The target was a YCII-related domain-containing protein from Gammaproteobacteria.

Target sequence: MKYMLLIYNNPEQQPAYGTPEFETMMAGFFAANEKMKSDGVLVDGESLKEPQTATSVRIKAGKTETMDGPFAETREYLGGYYVVDVPDEESAIKYAEMIPSATFGTIEVRAMMDYNPAG

Starting nanobody, numbered sequentially along the chain: QVQLQESGGGLVQAGGSLRLSCAASGSLSSFYYAGWYRQAPGKEREFVAGINRDGDTSYADSVKGRFTISRDNDTVYLQMNSLKPEDTAVYYCAASQNENPPFMFLNAYWGQGTQVTVSS

This is the structural model for those sequences.
Amino acid sequence: MKYMLLIYNNPEQQPAYGTPEFETMMAGFFAANEKMKSDGVLVDGESLKEPQTATSVRIKAGKTETMDGPFAETREYLGGYYVVDVPDEESAIKYAEMIPSATFGTIEVRAMMDYNPAG
Amino acid sequence: QVQLQESGGGLVQAGGSLRLSCAASGSLSSFYYAGWYRQAPGKEREFVAGINRDGDTSYADSVKGRFTISRDNDTVYLQMNSLKPEDTAVYYCAASQNENPPFMFLNAYWGQGTQVTVSS
């Protein structure tokens, strides 16, 4: 079953560049990536640029509206995701716990729709 | 598709110097962060030195004053002076296009490593 691990970061809590905490965080991401790959569960993953570069779009009364910045103003911003193929949600949560952003922000674990269920 | 290739490793006497290079198949000017990590037999991979696009550097305490990281458009370098037997390890280059530090290695590129051996 595929799960998306949505990675949210709180910029106020992220370790500063050049500190031991920053280097620990970088090593933790490396370890998480290697574990998911070696276990054969990593389907996809990407990082996003900073939320200030975002543009929000909607259509209202047939007209496109655009707004600078992310749609939601929150303390935690979406920074990236993984897609993992694992047996159950408990397994997905174990991988989410390995991602350093679980400490400095939040990992949202959500099952993906299965449009082609195997019999 | 980007691949990193380390070079410049080898055997050197204690007190000697080596210069490692990391070349990308694409231009490193598109990478925000590049760094060197090392792994000795039976140990976890550890951070050695890093450099960002702005030229800010960071170093592990064990190498400060002896190692210098630098970069140009296509290559990252690690100048290693006053080498000690404890510096013996496989050295890996890593790079990330992501400017957001918590996610720099979400999909980072890693090289295959180059062996550095320091004899007493």

All structures and binding outcomes described here were computational predictions, not measurements.

The first candidate, M104I, was predicted to bind far more strongly than the starting design. This CDR3 position rested against M26, in a helix of the target, both before and after the edit. Elsewhere, binder Y37 gained contact with target F30, while target E23 acquired a backbone hydrogen bond from binder Y59 and a salt bridge with binder K64. Binder Y33, F47 and P101 lost their packing against target Y17, E23 and F22, respectively. The branched, less flexible isoleucine may have seated the loop differently and so favored these distant interactions. This candidate became the current lead.

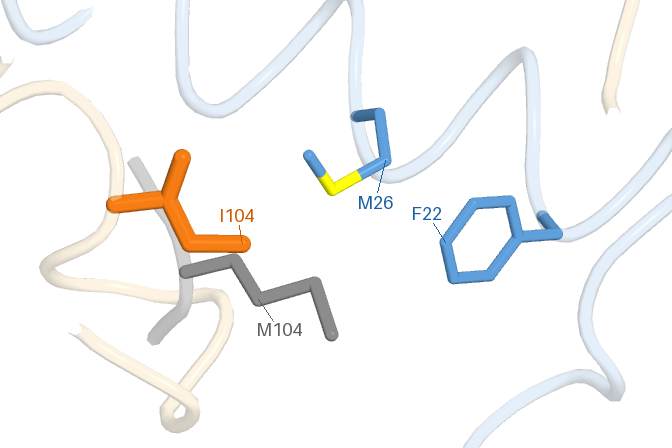
M104I beside target F22 and M26, with the old side chain in gray, the new one in orange and target residues in blue. Dashes in these pictures mark polar contacts in a single prediction; the description keeps to bonds found in a majority of the models.

F103I was classed by the prediction as strongly affinity-reducing. In the current lead, this CDR3 phenylalanine lay against the target's strands at I7, E46, S47 and G79 through Y82. With isoleucine, the binder could not be placed reliably. Glycines such as target G79 and G80 leave the backbone accessible to a flat ring, and a shorter, branched side chain probably could not cover the same surface. F103 was retained.

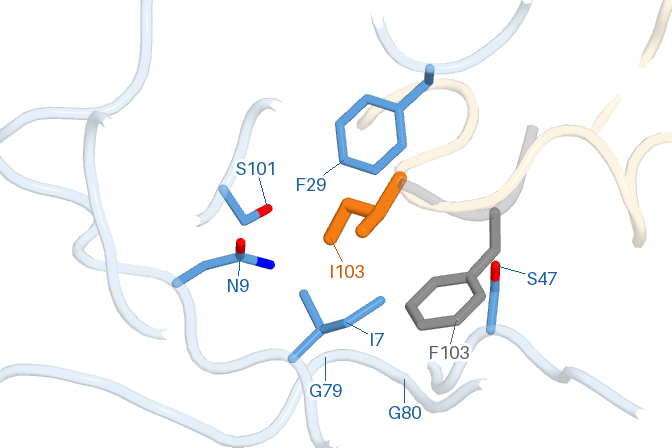
F103I with target I7, N9, F29, S47, G79 and G80.

Taken alone, G50P was expected to make the binder hold the target less tightly than the current lead. The CDR2 glycine had only grazed target Y17, and the proline instead grazed target F22, while the backbone hydrogen bond from binder Y59 to target E23 disappeared. Proline restricts the backbone and removes an amide hydrogen, which may have disturbed the segment leading to Y59. The edit was discarded.

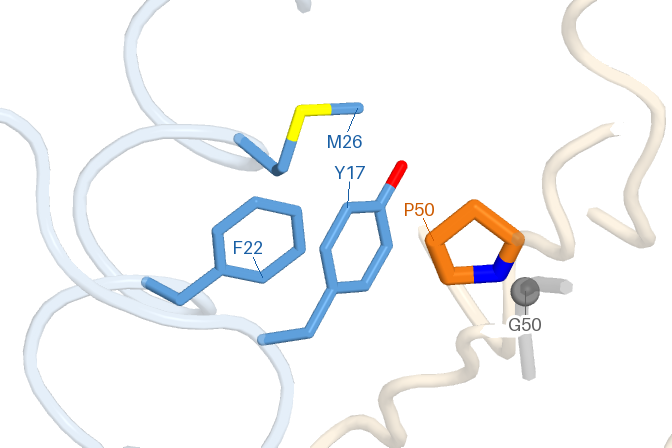
G50P with target Y17, F22 and M26.

Introduced into CDR3, N100D severely compromised the predicted affinity. The asparagine had formed hydrogen bonds with target N9 and the backbone of target G79, whereas the aspartate merely brushed target Q14. Target E23 also regained contact with binder F47 but lost its bond to binder Y59. Aspartate matches asparagine in size, so its negative charge or its lack of a side-chain hydrogen-bond donor was the likely cause. The current lead kept N100.

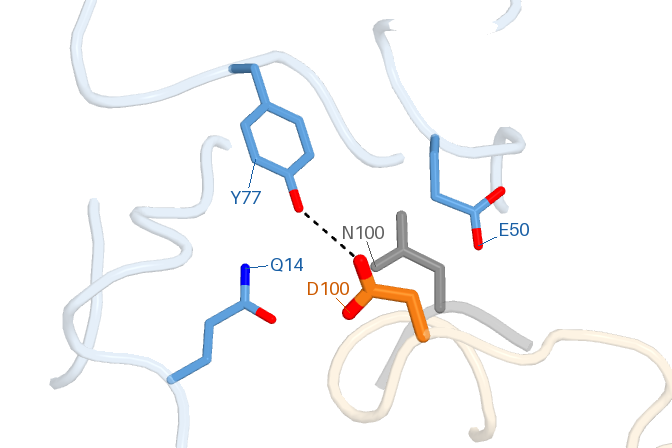
N100D with target Q14, E50 and Y77, the old binder superimposed on the new pose.

The computed affinity of the L106W candidate was far lower than that of the current lead. The CDR3 leucine had packed against the target strand residues G45 and Y82, and no dependable arrangement of the complex emerged with tryptophan. The large, rigid indole was perhaps more than this site could accommodate, and the edit was not carried forward.

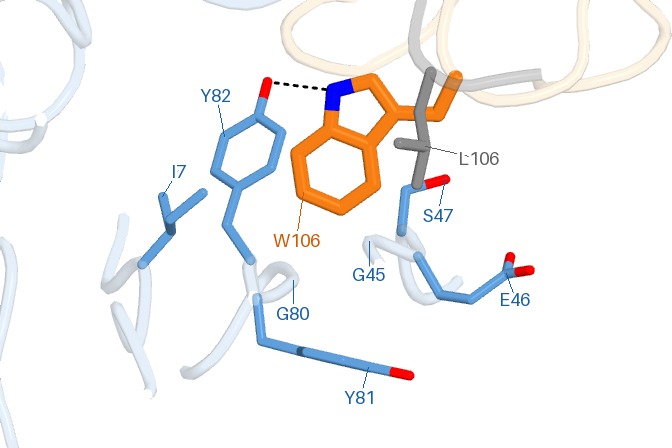
L106W with target I7, G45, E46, S47 and Y82.

In terms of modelled binding, N52D made the binder far inferior to the current lead. The CDR2 asparagine had leaned on target Y17, but the aspartate variant had no well-defined position on the target. Because the shape hardly changed, a plausible explanation was the loss of the neutral amide, here exchanged for a negative charge beside an aromatic ring. N52 stayed in place.

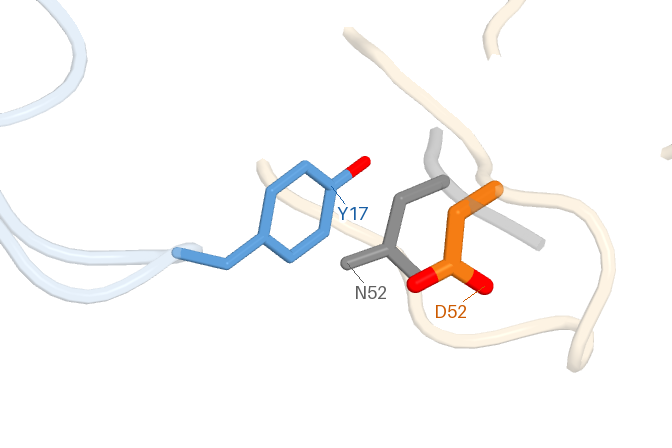
N52D with target Y17.

Set against the current lead, P102K was predicted to be much weaker. The CDR3 proline had touched target I7 and F29, and its backbone had formed a hydrogen bond with target Y82. The lysine variant yielded no trustworthy structure of the complex. A long, charged side chain was presumably ill suited to these hydrophobic neighbors, and the candidate was set aside.

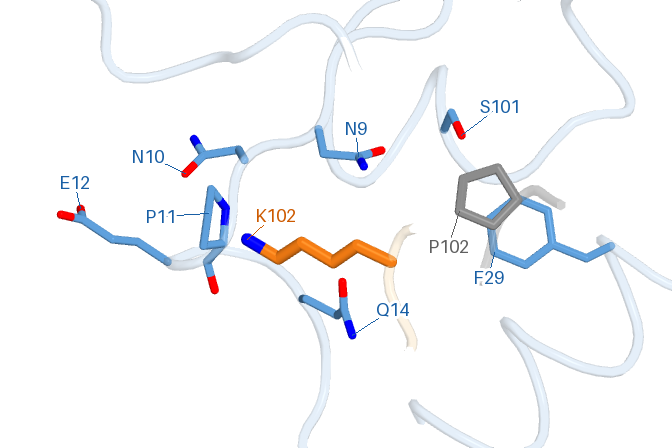
P102K, superimposed on the earlier design's pose, with target N9, Q14, F29 and S101.

P102A registered in the prediction as affinity-enhancing. Alanine preserved the contact with target F29 and the backbone hydrogen bond to target Y82, although it no longer reached target I7. Binder N100 also lost its bond to the backbone of target G79, and binder L106 its packing against target Y82, so the contacts did not account for the gain. Read alongside the lysine result, the outcome suggested that the site suited a small, nonpolar residue. The candidate, carrying M104I and P102A, became the current lead.

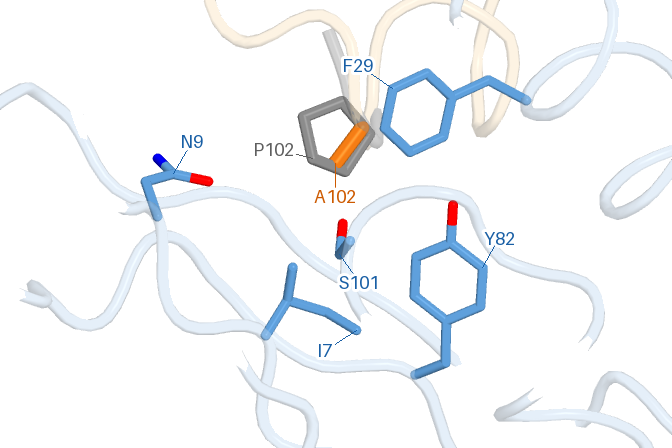
P102A with target I7, N9, F29, Y82 and S101.

On its own, F105M was expected to leave the binder far less tightly bound than the current lead. The CDR3 phenylalanine had spanned target M26, F29, F30 and N33 along a helix, with a backbone hydrogen bond to target K37. Methionine kept only the M26 contact, and the binder shifted. Its Y33, G50 and I51 engaged target Y17, while its P101, A102 and F103 lost their interactions with target F29, Y82 and E46, respectively. The ring therefore seemed to help hold the surrounding loop in place, and it was retained.

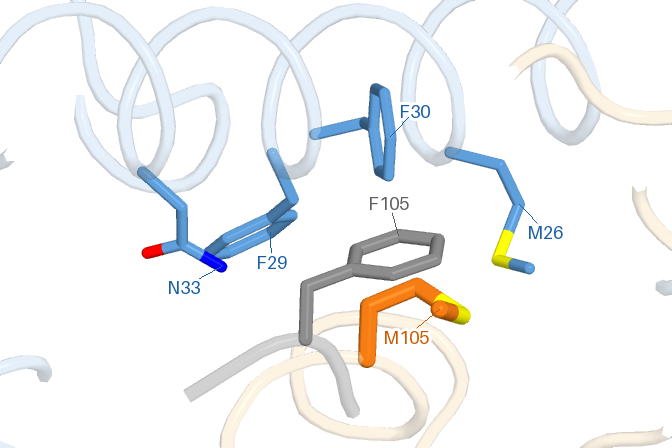
F105M with target M26, F29, F30 and N33.

Placed at the same position, the asparagine of F105N greatly reduced the computed affinity. It packed against target F30 and N33, kept the backbone bond to target K37, and formed hydrogen bonds with target N33, E34 and the F30 backbone. However, it did not reach target M26 or F29. Binder P101 exchanged target M25 and F29 for F22, and binder N100 released target N9, although binder N107 gained a bond to the backbone of target G45. The added polar interactions apparently could not replace the hydrophobic surface covered by the ring, and the edit was dropped.

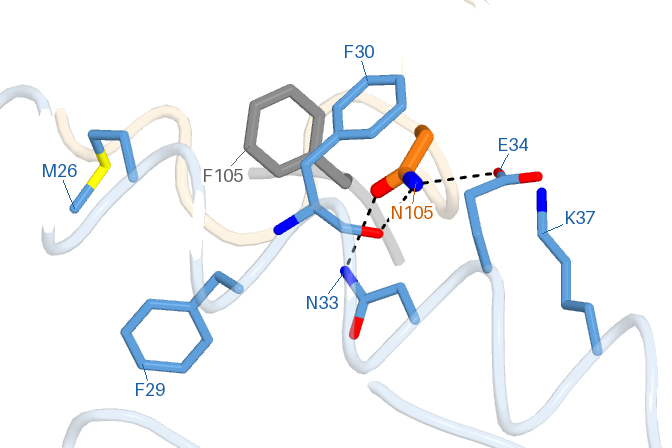
F105N with target M26, F29, F30, N33, E34 and K37.

The candidate combining Y59N and F105H had a far lower predicted affinity than the current lead. Binder Y59, in CDR2, had bonded to target E23 through its backbone, and binder F105 had covered the target helix. With both replaced, the binding geometry was too uncertain to interpret. A smaller, more polar ring at 105 may have suited that helix poorly, but the effects of the two edits could not be separated. Neither was kept.

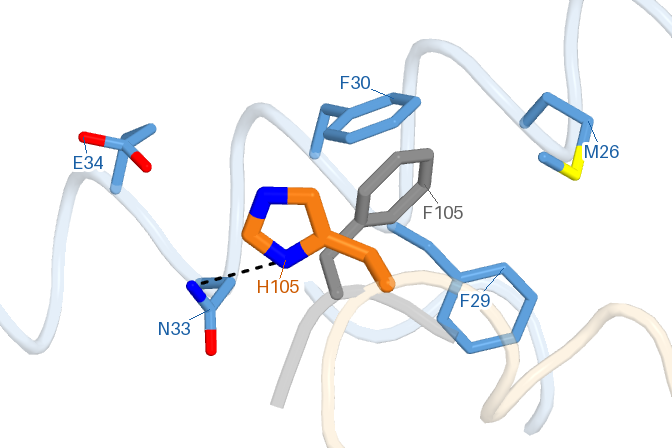
F105H with target M26, F29, F30, N33 and E34.

As for predicted binding, Y32L left the binder on par with the current lead. Neither tyrosine nor leucine made lasting contact with the target from this CDR1 position, which probably explained the tolerance. Binder P101 gained a contact with target M26 without evident benefit, and the current lead remained unchanged.

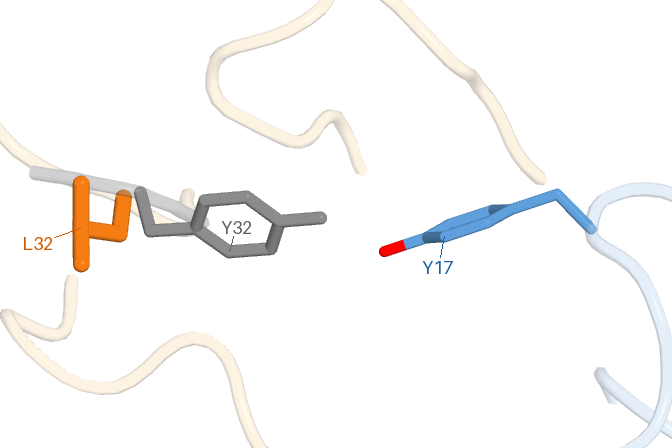
Y32L with target Y17.

Compared with the current lead, N100P was modelled as far weaker. The asparagine had still been hydrogen-bonded to target N9, and the proline variant found no convincing placement. Proline cannot supply that side-chain bond and also constrains the loop. Together with the aspartate result, this pointed to a role for the asparagine amide, which was retained.

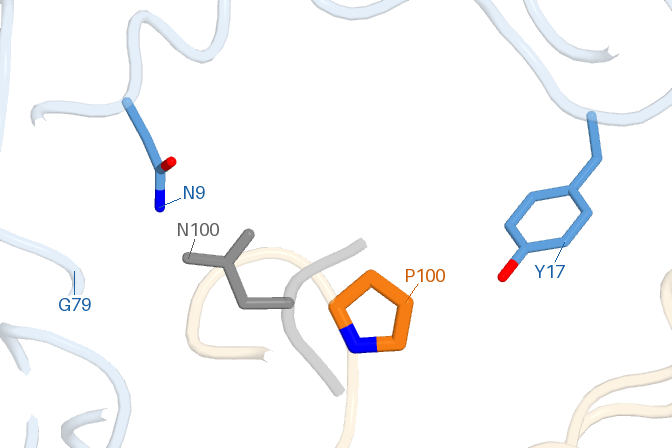
N100P, superimposed on the earlier design's pose, with target N9, Y17 and G79.

The prediction marked F103V as strongly affinity-reducing. The phenylalanine had continued to cover target I7, E46, S47 and G79 through Y82, whereas the valine variant settled into no reliable orientation. Valine is branched like isoleucine and smaller still, so both results suggested that these strands called for a broad, flat ring. The current lead kept F103.

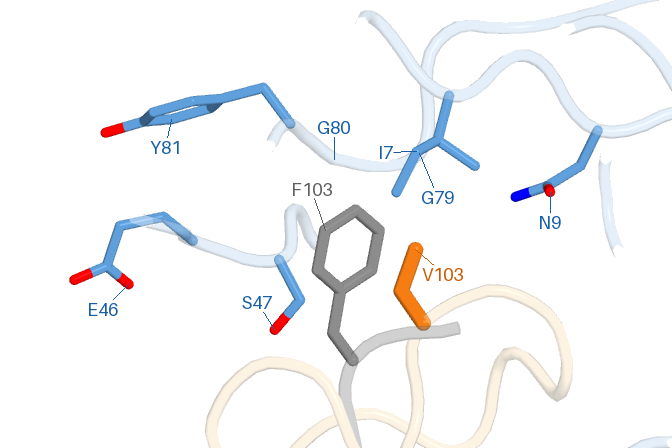
F103V with target I7, N9, E46, S47, G79, G80 and Y81.

By itself, N52V was expected to give far looser binding than that of the current lead. Valine rested against target Y17 just as asparagine had, and binder L106 regained contact with target Y82, so the contacts left the loss unexplained. Since charged and hydrophobic replacements had both fared badly, the neutral, polar asparagine may have mattered to the shape of CDR2. The edit was rejected.

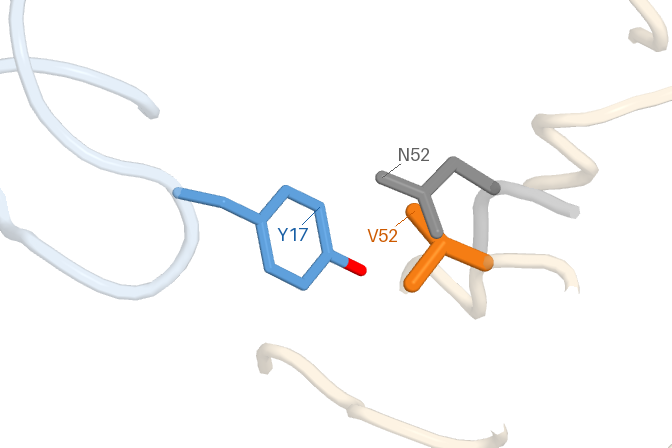
N52V with target Y17.

Introduced together into the current lead, N100T and F105W sharply lowered the modelled affinity. Threonine only skimmed target N9 and E50, without the former hydrogen bond to N9. Tryptophan maintained the packing against target M26, F29, F30 and N33, but the backbone bonds from binder positions 105 and 106 to target K37 were lost, while binder L106 again reached target Y82. Either the missing amide or the larger ring could have been responsible, and neither edit was adopted.

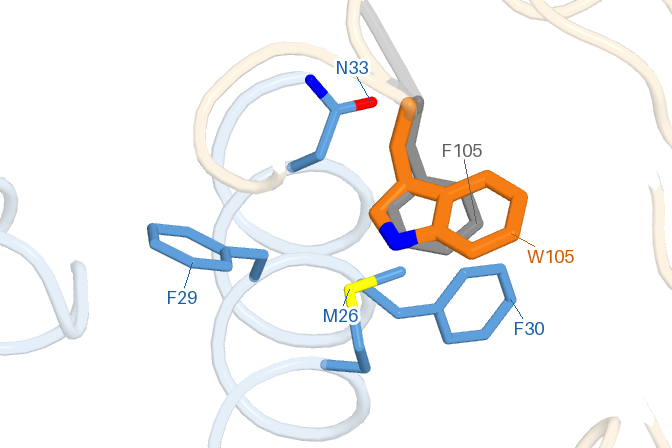
F105W with target M26, F29, F30 and N33.

The candidate pairing L106M and N107H, both in CDR3, had a higher predicted affinity than the current lead. The leucine had contacted target G45 and bonded through its backbone to target K37, whereas methionine lay against target L42, G45 and Y82. At 107, an asparagine that had scarcely met target G45 and E46 gave way to a histidine hydrogen-bonded to the G45 backbone. Neither binder F105 nor M106 kept a backbone bond to target K37. A flexible methionine may have fitted along the strands where tryptophan could not, and the histidine may have secured the end of the loop, but neither edit was tested alone. Both were carried forward.

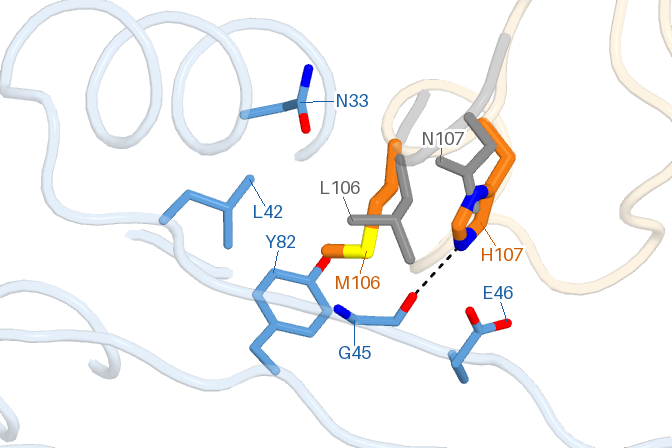
L106M and N107H with target N33, L42, G45, E46 and Y82.

The best design thus combined P102A, M104I, L106M and N107H, all in CDR3. It was predicted to bind far better than the starting nanobody, and its interface was modelled with confidence.

Final sequence: QVQLQESGGGLVQAGGSLRLSCAASGSLSSFYYAGWYRQAPGKEREFVAGINRDGDTSYADSVKGRFTISRDNDTVYLQMNSLKPEDTAVYYCAASQNENPAFIFMHAYWGQGTQVTVSS

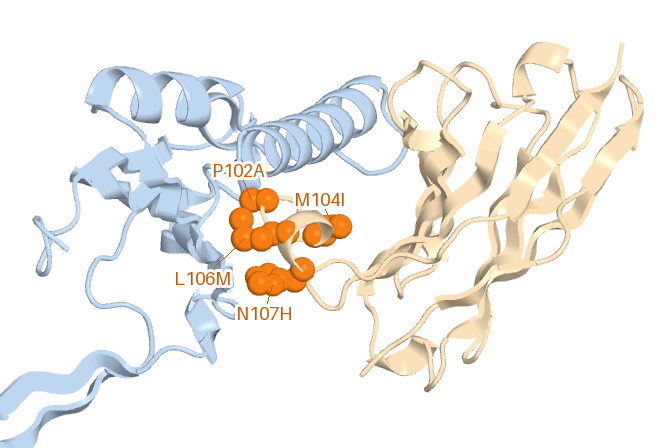
The final complex, with the target in pale blue, the binder in pale orange and side chains that differ from the start as orange spheres.

Overall, the predictions favored a binder whose CDR3 bridged the target's strands and helical face with two phenylalanines: F103 against target I7, E46, S47 and G79 through Y82, and F105 against target M26, F29, F30 and N33. Around these, they favored an asparagine at 100 bonded to target N9, a small nonpolar residue at 102 beside target F29, and isoleucine at 104 against target M26. Methionine at 106 and histidine at 107 were favored as a pair near target G45. Outside CDR3, they preferred glycine at 50 and an asparagine at 52 beside target Y17. Further modelled support came from binder Y37, R45 and W110 against target F30, and from binder Y59 and K64 at target E23.

The predictions argued against replacing either phenylalanine with a nonaromatic side chain, placing aspartate at 52 or 100, or introducing proline at 50 or 100. They likewise disfavored valine at 52, lysine at 102 and the bulk of tryptophan at 106. On the target's helical face, they rewarded broad aromatic packing over additional hydrogen bonds.